# An antibody Fv against a Sphingomonadaceae CcdB family protein

The binder covered a surface of strands and loops on a CcdB family protein from Sphingomonadaceae, where hydrophobic side chains lay among charged residues and exposed backbone. All structures and binding effects described here were predicted by a model, and none is an experimental finding.

Target sequence: MAQSDVYILMDGGMVVDCQADHFGGIATRLVVPLEPVSQSHRQEPRLNPIFSVNGEDVMLMTQFATAIRAAELRKPIASLDHARLEIISAFDMLLTGV

Starting Fv: VH: QVQLVQSGAEVKKPGSSVKVSCKASGGSTIGLVISWVRQAPGQGLEWMGWITVSWGTANYAQKFQGRVIITADESSNTAYMELNSLKSEDTAVYYCAKLYVGFDSGSIPSRITYFEIWGQGTMVTVSS VL: DIVLTQTPLSLPVSLGDQASISCRSSQSLLHSNGNTYLHWYLQKPGQSPKLLIYKVSNRASGVPDRFSGSGSGTDFTLKISRVEAEDLGVYFCSQNDVSGKFTFGAGTKLELK

Predicted complex (target, then binder):
């Protein structure tokens, strides 16, 4: 379990773990849904950046960030560590508007 | 676009079991969720259960709990439905369908889900 | 379980007619998040079902504008403004709950007079 790991949830939903590794002892993780671009809503590029996960284009739905139990993050399928700064920038946009 | 191809028609005796396969190909299979739905001749649709292929744990309709086993093989993107202790009332077309699982505005883990893409169906006939 | 009751069960029409199909739920389908998970499927003769409308009123890709869905709470309607031959078949409403359980209406057969 590492920051920026991408998981499939039991119901087929895709999320990215945005929580810092330092806080791995907390029973919950801050996650953001990843939605396939073919099914996405109107995009705001900085708030909702697009990434590739295993050859699929997905949108970071930052405004739907939520906490889930760490036990629901069974096994990572990919990592977005290379895009960590873009993910942080999306949260900055959500939190500050700038 | 994902396509779902099911195994061929089967004729079974009462008391036996049937296992129907459903292979997904030709599109995105990340987070693939396969549901099973049956339709008796001249009747409506009846949901049986679904499985997230990468998780391997199924969710069952109460009516079928204990009689149906839904499994998946992630490496081949194939789901299976096995129905045990067959009766003549189990004669039906058995469909697999890919569930659309999308993020729905308003909350997480709230998901919109519906039967997005259907297989061709597998006729299972139970007769003595 | 949530029960969906469709009326009519059989709807004879002439081509060009307007058609209206009702789906009533045994309890409100309004989720606390403000969404309603009521969907419509069409099964043409000899074919698998296909998605027509999702979340009450949203047409699936490739579905013509003559199809419209409406309703709220427990009462939902599918309308066809001008029936064409390719619209014949059985229409099913369906709902899902937040735990991933599904139910279907019994179906409405749209057929020629």
């Amino acid at each position: 379990m590492a920051q920026s790991d991408v998981y499939i949830l039991m119901d087929g939903g895709m999320v990215v773990d945005c929580q810092a590794d330092h806080f791995g002892g907390i029973a919950t993780r801050l996650v953001v849904p990843l939605e396939p671009v073919s099914q996405s809503h109107r995009q705001e590029p900085r708030l909702n950046p697009i990434f590739s996960v295993n050859g699929e284009d997905v949108m970071l739905m930052t405004q739907f960030a939520t906490a889930i139990r760490a036990a629901e993050l069974r096994k990572p399928i990919a990592s977005l560590d290379h895009a960590r700064l873009e993910i942080i920038s999306a949260f900055d946009m959500l939190l500050t508007g700038v | 676009q994902v396509q779902l191809v099911q195994s061929g028609a089967e004729v079974k005796k009462p008391g036996s079991s049937v296992k129907v396969s459903c292979k997904a190909s030709g599109g995105s299979t990340i987070g693939l969720v396969i549901s099973w739905v049956r339709q008796a001749p001249g009747q409506g649709l009846e949901w049986m259960g679904w499985i997230t292929v990468s998780w391997g744990t199924a969710n069952y309709a109460q009516k079928f709990q204990g009689r149906v086993i839904i499994t998946a093989d992630e490496s081949s993107n194939t789901a299976y439905m096995e129905l045990n202790s067959l009766k003549s009332e189990d004669t039906a077309v058995y469909y697999c369908a890919k569930l659309y699982v999308g993020f729905d505005s308003g909350s997480i883990p709230s998901r919109i889900t519906y039967f997005e893409i259907w297989g061709q169906g597998t006729m299972v006939t139970v007769s003595s | 379980d949530i029960v969906l009751t469709q009326t009519p069960l059989s709807l004879p029409v002439s081509l060009g007619d307007q058609a209206s199909i009702s789906c009533r739920s045994s309890q409100s389908l309004l989720h606390s998040n403000g969404n309603t998970y009521l969907h419509w499927y069409l099964q043409k003769p000899g074919q698998s079902p296909k998605l027509l409308i999702y979340k009450v009123s949203n047409r699936a890709s490739g579905v013509p504008d003559r199809f419209s869905g409406s309703g709220s709470g427990t009462d939902f309607t599918l309308k066809i403004s001008r029936v064409e031959a390719e619209d014949l078949g059985v229409y099913f409403c369906s709902q899902n709950d937040v735990s991933g359980k599904f139910t279907f209406g019994a179906g409405t057969k749209l057929e020629l007079k």

Numbering runs sequentially along each chain and follows no antibody scheme. The starting design met the target through its three heavy-chain loops, CDR-H1, CDR-H2 and CDR-H3, without steady light-chain contacts. It served as the first running best.

## The heavy-chain loops around the target's Ile8 to Met14 segment

Trial 1 put glycine in place of heavy-chain Ser28 and valine in place of Ile108, which left the predicted association about level with the running best. Gly28 used its backbone to keep the serine's hydrogen bond to target Glu56, while the shorter Val108 no longer rested on target Thr66. Neither mutation was kept.

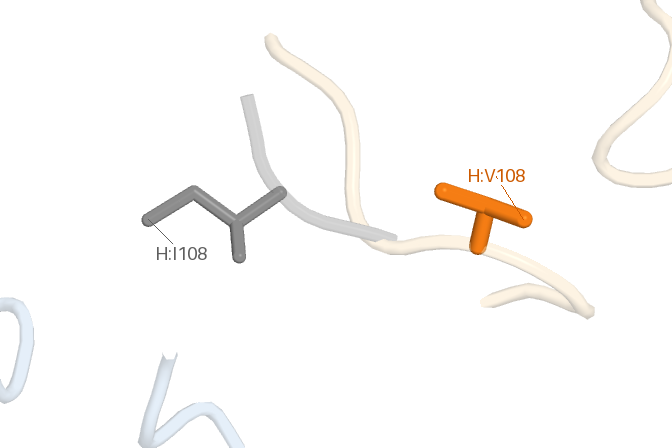
Valine in place of heavy-chain Ile108, with the old side chain gray, the new one orange and no target residue (blue elsewhere) near enough to draw. Throughout, dashed lines are the polar contacts of just the one model drawn; the text follows the consensus of the predictions, so the two can differ.

In trial 2, the model suggested that phenylalanine in place of heavy-chain Gly31 and histidine in place of Val33 left affinity far lower than before. Both original residues had lightly brushed target Gly12, so larger rings may have crowded that turn. The variant could not be placed reliably on the target, which left this explanation uncertain.

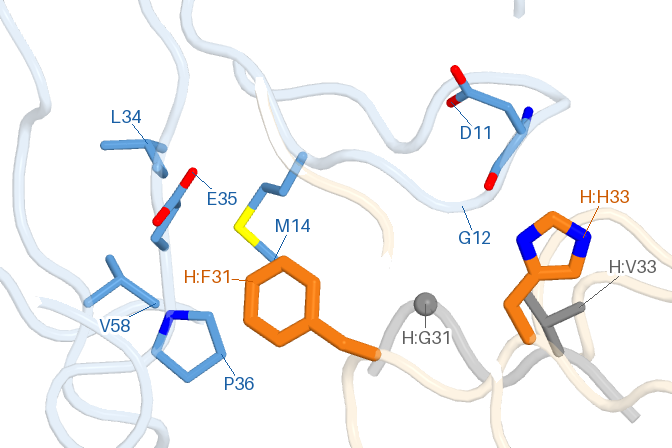
Phenylalanine and histidine in place of heavy-chain Gly31 and Val33, with target Asp11, Gly12 and Met14.

Glutamine in place of heavy-chain Gly31 with methionine in place of Trp55, in trial 3, was predicted to be roughly neutral for binding. Gln31 gained a hydrogen bond to the target's Gly12 backbone and lay against its Met14. Met55 stayed against target Met10 and Arg74 but lost the tryptophan's hydrogen bonds to the Ile8 and Leu9 backbone. Gain and loss may have cancelled, and the starting design stayed.

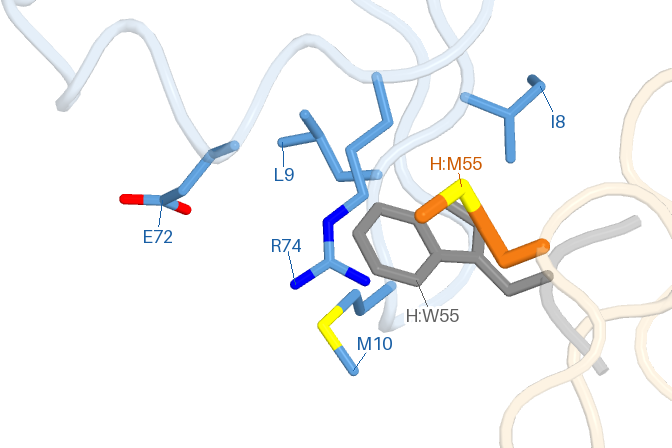
Methionine in place of heavy-chain Trp55, with target Ile8, Leu9, Met10 and Arg74.

The trial 4 binder, with aspartate in place of heavy-chain Ser54 and phenylalanine in place of Tyr114, was a weaker predicted hit than the running best. Asp54 pressed against target Ile8, which the serine had only grazed, and a carboxylate beside that hydrophobic side chain may have been costly. Position 114 had no steady target contact in either form, although an indirect effect remained possible.

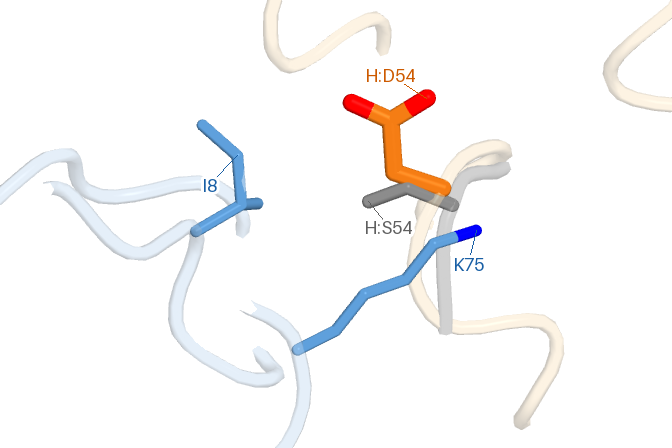
Aspartate in place of heavy-chain Ser54, with target Ile8 and Lys75.

Trial 5, isoleucine in place of heavy-chain Thr52 and leucine in place of Tyr100, amounted to a predicted setback. Thr52 had hydrogen-bonded to the target's Met10 and Gly12 backbone, and Tyr100 to its Gln39. Both replacements still touched the target but lacked a hydroxyl. New contacts elsewhere apparently did not make up for the lost bonds.

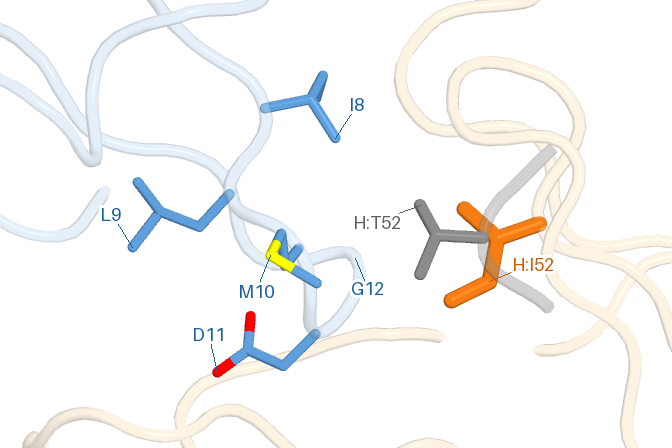
Isoleucine in place of heavy-chain Thr52, with target Met10, Asp11 and Gly12.

## CDR-H3 between target Asp11 and Ile68

With lysine in place of heavy-chain Gly106 and glutamate in place of Arg111, the trial 6 variant's predicted affinity increased. Arg111 had formed a salt bridge with target Asp11, which Glu111 scarcely reached, and Lys106 had no steady contact. These contacts did not explain the gain. The loop may have settled differently, since heavy-chain Val101 now met target Asp11 and heavy-chain Phe103 met target Met61. Both mutations were carried forward.

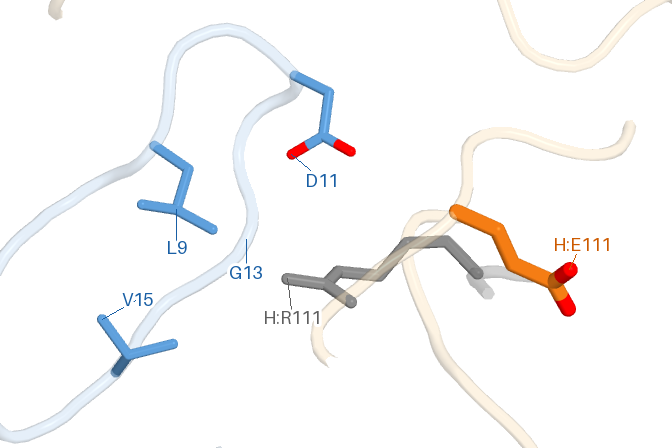
Glutamate in place of heavy-chain Arg111, with target Leu9, Asp11, Gly13 and Val15.

Relative to this new running best, valine in place of heavy-chain Pro109 and histidine in place of Ser110 greatly weakened the predicted association in trial 7. Pro109 had nestled against target Leu9, Val15, Thr66 and Ile68, and valine held none of these contacts. His110 lay against target Gly13 and Pro33 but lost the serine's hydrogen bond to Asp11. Proline's rigid ring may also have helped to shape the loop.

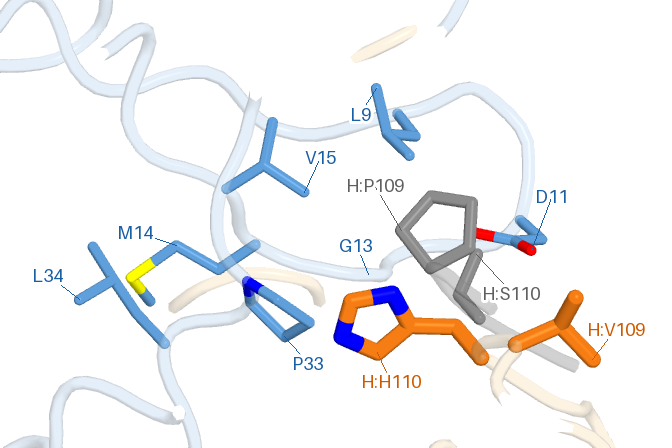
Valine and histidine in place of heavy-chain Pro109 and Ser110, with target Asp11, Gly13, Val15 and Pro33.

## CDR-H1 and CDR-H3 around the target's Gly12 turn

For trial 8, the model suggested that valine in place of both heavy-chain Thr29 and Ile30 left affinity lower. Ile30 had fitted against target Ile8, Met14, Val53 and Glu56, whereas the shorter valine touched Ile77. The binder shifted, and heavy-chain Ser28 exchanged its hydrogen bond to target Glu56 for a backbone bond to Asn54. Position 29 made no steady contact before or after.

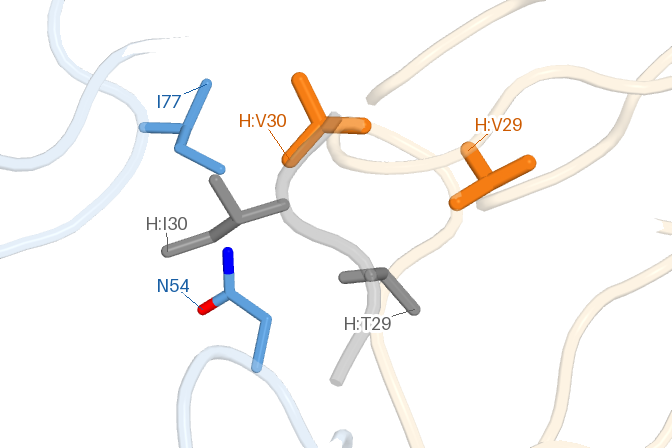
Valines in place of heavy-chain Thr29 and Ile30, with target Asn54 and Ile77.

In trial 9, leucine in place of heavy-chain Val101 with tyrosine in place of Phe103 was predicted to be highly detrimental to binding. Val101 had covered target Asp11 and Gly12, while leucine lay over Gly12 and Gly13. Tyr103 kept target Pro33 and Glu35 but lost Met61 and Phe64. New hydrogen bonds to target Gln39 and Leu34 seemed a poor exchange for that packing.

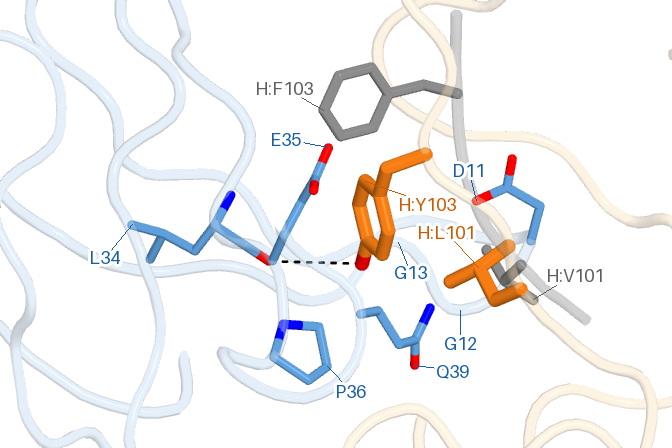
Leucine and tyrosine in place of heavy-chain Val101 and Phe103, with target Gly12, Leu34, Glu35 and Gln39.

The trial 10 binder, with arginine in place of both heavy-chain Gly27 and Val33, was a far weaker predicted hit than the running best. Gly27 had made no steady contact, and Val33 had just reached target Asp11 and Gly12. No dependable structure of the complex emerged. As in trial 2, position 33 may have lacked room for a large residue, although it was never changed alone.

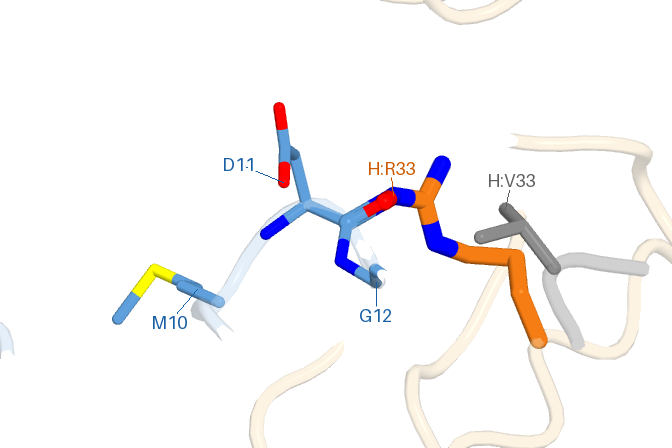
Arginine in place of heavy-chain Val33, with target Met10, Asp11 and Gly12.

Trial 11, tryptophan in place of heavy-chain Ile30 and glutamine in place of Pro109, was a large predicted setback. Trp30 lay against target Asn54 and Ile77, leaving the isoleucine's site by Ile8 and Met14. Gln109 lost all of the proline's packing. Two largely hydrophobic contacts were thus disturbed together, and their costs could not be separated.

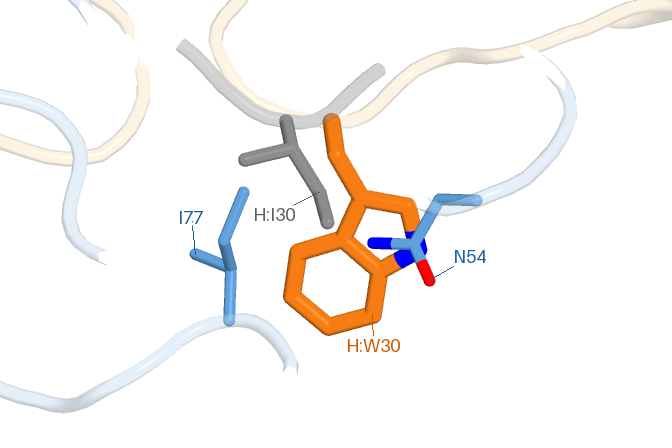
Tryptophan in place of heavy-chain Ile30, with target Asn54 and Ile77.

With threonine in place of both heavy-chain Val101 and Ser110, the trial 12 variant's computed affinity decreased. Thr101 still covered target Asp11 and Gly12, and Thr110 kept the hydrogen bond to Asp11 while also touching Gly13. The contacts offered no clear explanation, though partly burying a hydroxyl at position 101 may have carried a cost.

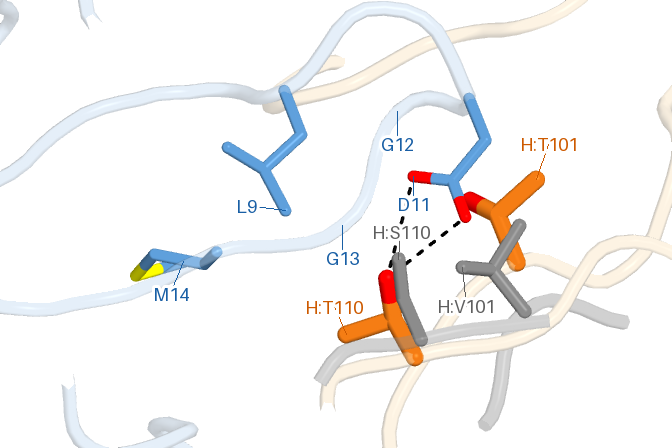
Threonines in place of heavy-chain Val101 and Ser110, with target Asp11, Gly12 and Gly13.

Relative to the running best, lysine in place of heavy-chain Val101 and tyrosine in place of Phe103 greatly weakened the modelled association in trial 13. Like the earlier leucine, Lys101 left target Asp11 for Gly13, and Tyr103 again lost target Met61 and Phe64. This cast suspicion on the tyrosine, but both trials had also lengthened the side chain at position 101.

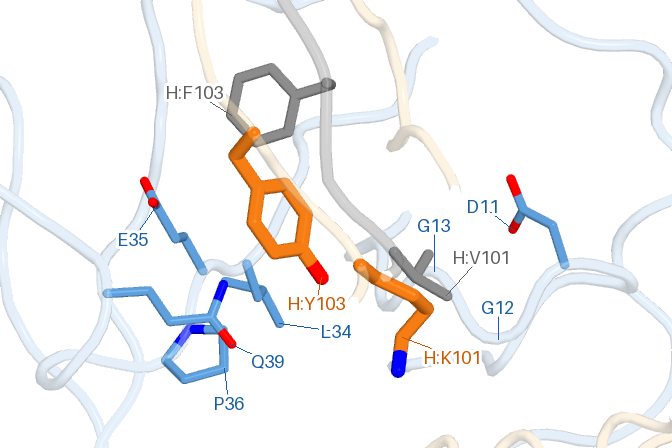
Lysine and tyrosine in place of heavy-chain Val101 and Phe103, with target Gly12, Gly13, Glu35 and Gln39.

In trial 14, the model suggested that leucine in place of heavy-chain Ile30 and glutamate in place of Gly31 left affinity far lower. The variant's position on the target was too uncertain to assign contacts. Different branching at position 30, or a charge near target Ile8, may have spoiled the fit. Size at position 31 was a less likely cause, since glutamine had been tolerated in trial 3.

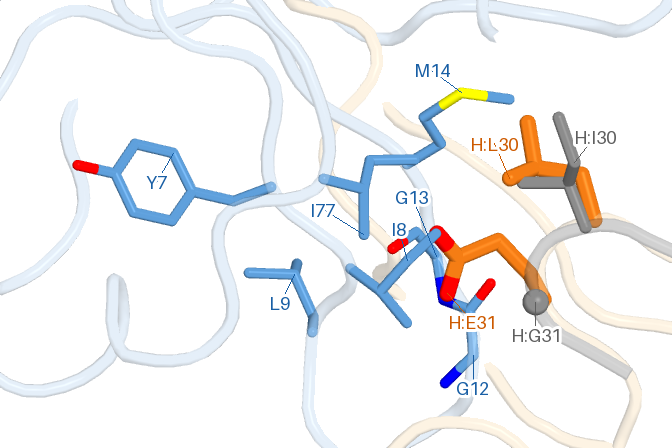
Leucine and glutamate in place of heavy-chain Ile30 and Gly31, with target Ile8, Gly12, Met14 and Ile77.

## The surfaces near target Ile8, Met10 and Phe64

Alanine in place of heavy-chain Ser54 with glutamate in place of Thr57, in trial 15, was predicted to be beneficial for binding. Ser54 had hydrogen-bonded through its backbone to target Lys75, whereas alanine rested against both Lys75 and Ile8. Taken with the aspartate of trial 4, this suggested that a small nonpolar residue suited the site. Position 57 had no steady contact in either form. Both mutations joined the running best.

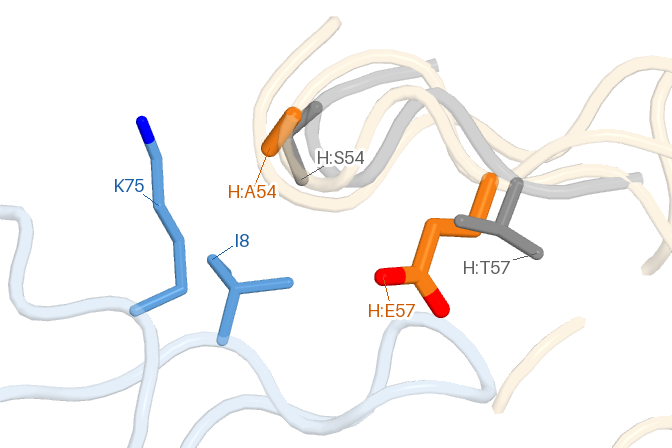
Alanine and glutamate in place of heavy-chain Ser54 and Thr57, with target Ile8 and Lys75.

The trial 16 binder, with threonine in place of heavy-chain Gly31 and lysine in place of Ser105, was a weaker predicted hit than the running best. Thr31 reached target Met14, and Lys105, like the serine, only skimmed target Phe64. Heavy-chain Trp55 lost its packing against target Ile8, but other contacts were gained, so the cause remained unclear.

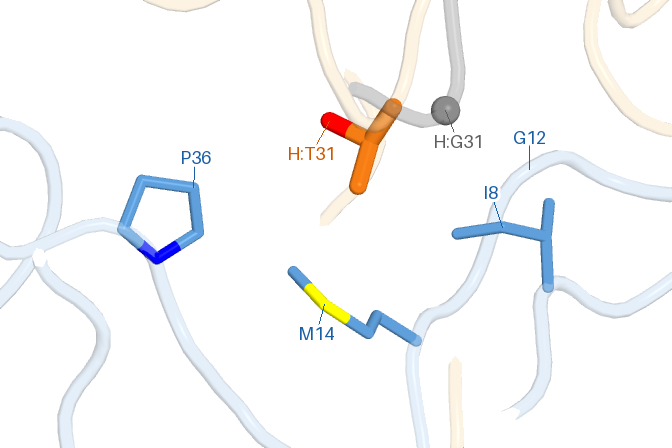
Threonine in place of heavy-chain Gly31, with target Ile8, Gly12, Met14 and Pro36.

Trial 17, serine in place of heavy-chain Thr52 and phenylalanine in place of Ile108, was a predicted improvement. Unlike the isoleucine of trial 5, Ser52 kept the hydrogen bond to the target's Met10 backbone, and it also lay against that residue. Phe108 met target Phe64 and Thr66 as Ile108 had, perhaps covering them better with its ring. Heavy-chain Trp50 and Glu57 also closed in on target Met10. Both mutations were kept.

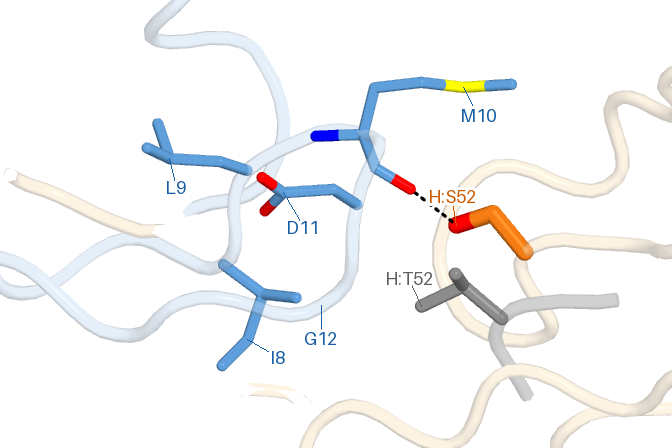
Serine in place of heavy-chain Thr52, with target Met10, Asp11 and Gly12.

## The interface as a whole

The trial 17 design was the best overall and was predicted to bind far better than the start. It carried heavy-chain Ser52, Ala54, Glu57, Lys106, Phe108 and Glu111, with the light chain unchanged. Its confidently modelled interface included salt bridges from heavy-chain Glu57 to target Arg74 and from heavy-chain framework Glu74 to target Lys75.

Final Fv: VH: QVQLVQSGAEVKKPGSSVKVSCKASGGSTIGLVISWVRQAPGQGLEWMGWISVAWGEANYAQKFQGRVIITADESSNTAYMELNSLKSEDTAVYYCAKLYVGFDSKSFPSEITYFEIWGQGTMVTVSS VL: DIVLTQTPLSLPVSLGDQASISCRSSQSLLHSNGNTYLHWYLQKPGQSPKLLIYKVSNRASGVPDRFSGSGSGTDFTLKISRVEAEDLGVYFCSQNDVSGKFTFGAGTKLELK

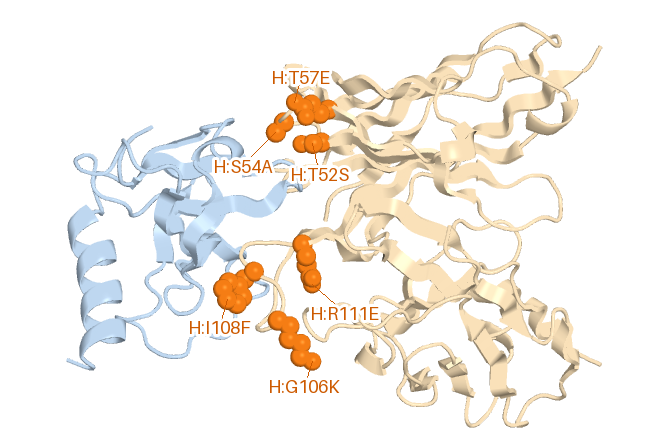
The final complex, with the target pale blue, the binder pale orange and the side chains changed from the start as orange spheres.

Mutations came in pairs, so preferences at single positions are inferences. In heavy-chain CDR-H3, the predictions favored Phe103, Phe108 and Pro109 over the largely hydrophobic patch around target Pro33, Met61, Phe64 and Ile68. They also favored compact Val101 and hydrogen-bonding Ser110 beside target Asp11, where a salt bridge was dispensable, and Tyr100 at target Gln39. In the other heavy-chain loops they favored isoleucine at 30, a small hydroxyl-bearing residue at 52 and a small nonpolar one at 54, with Trp55 and Glu57 beside target Met10 and Arg74.

The predictions argued against heavy-chain variants that replaced Ile30 or Pro109, added bulk at 33, put an acid at 31 or 54, or paired a longer residue at 101 with tyrosine at 103. Overall they favored close nonpolar packing together with hydrogen bonds to the target's backbone around Met10.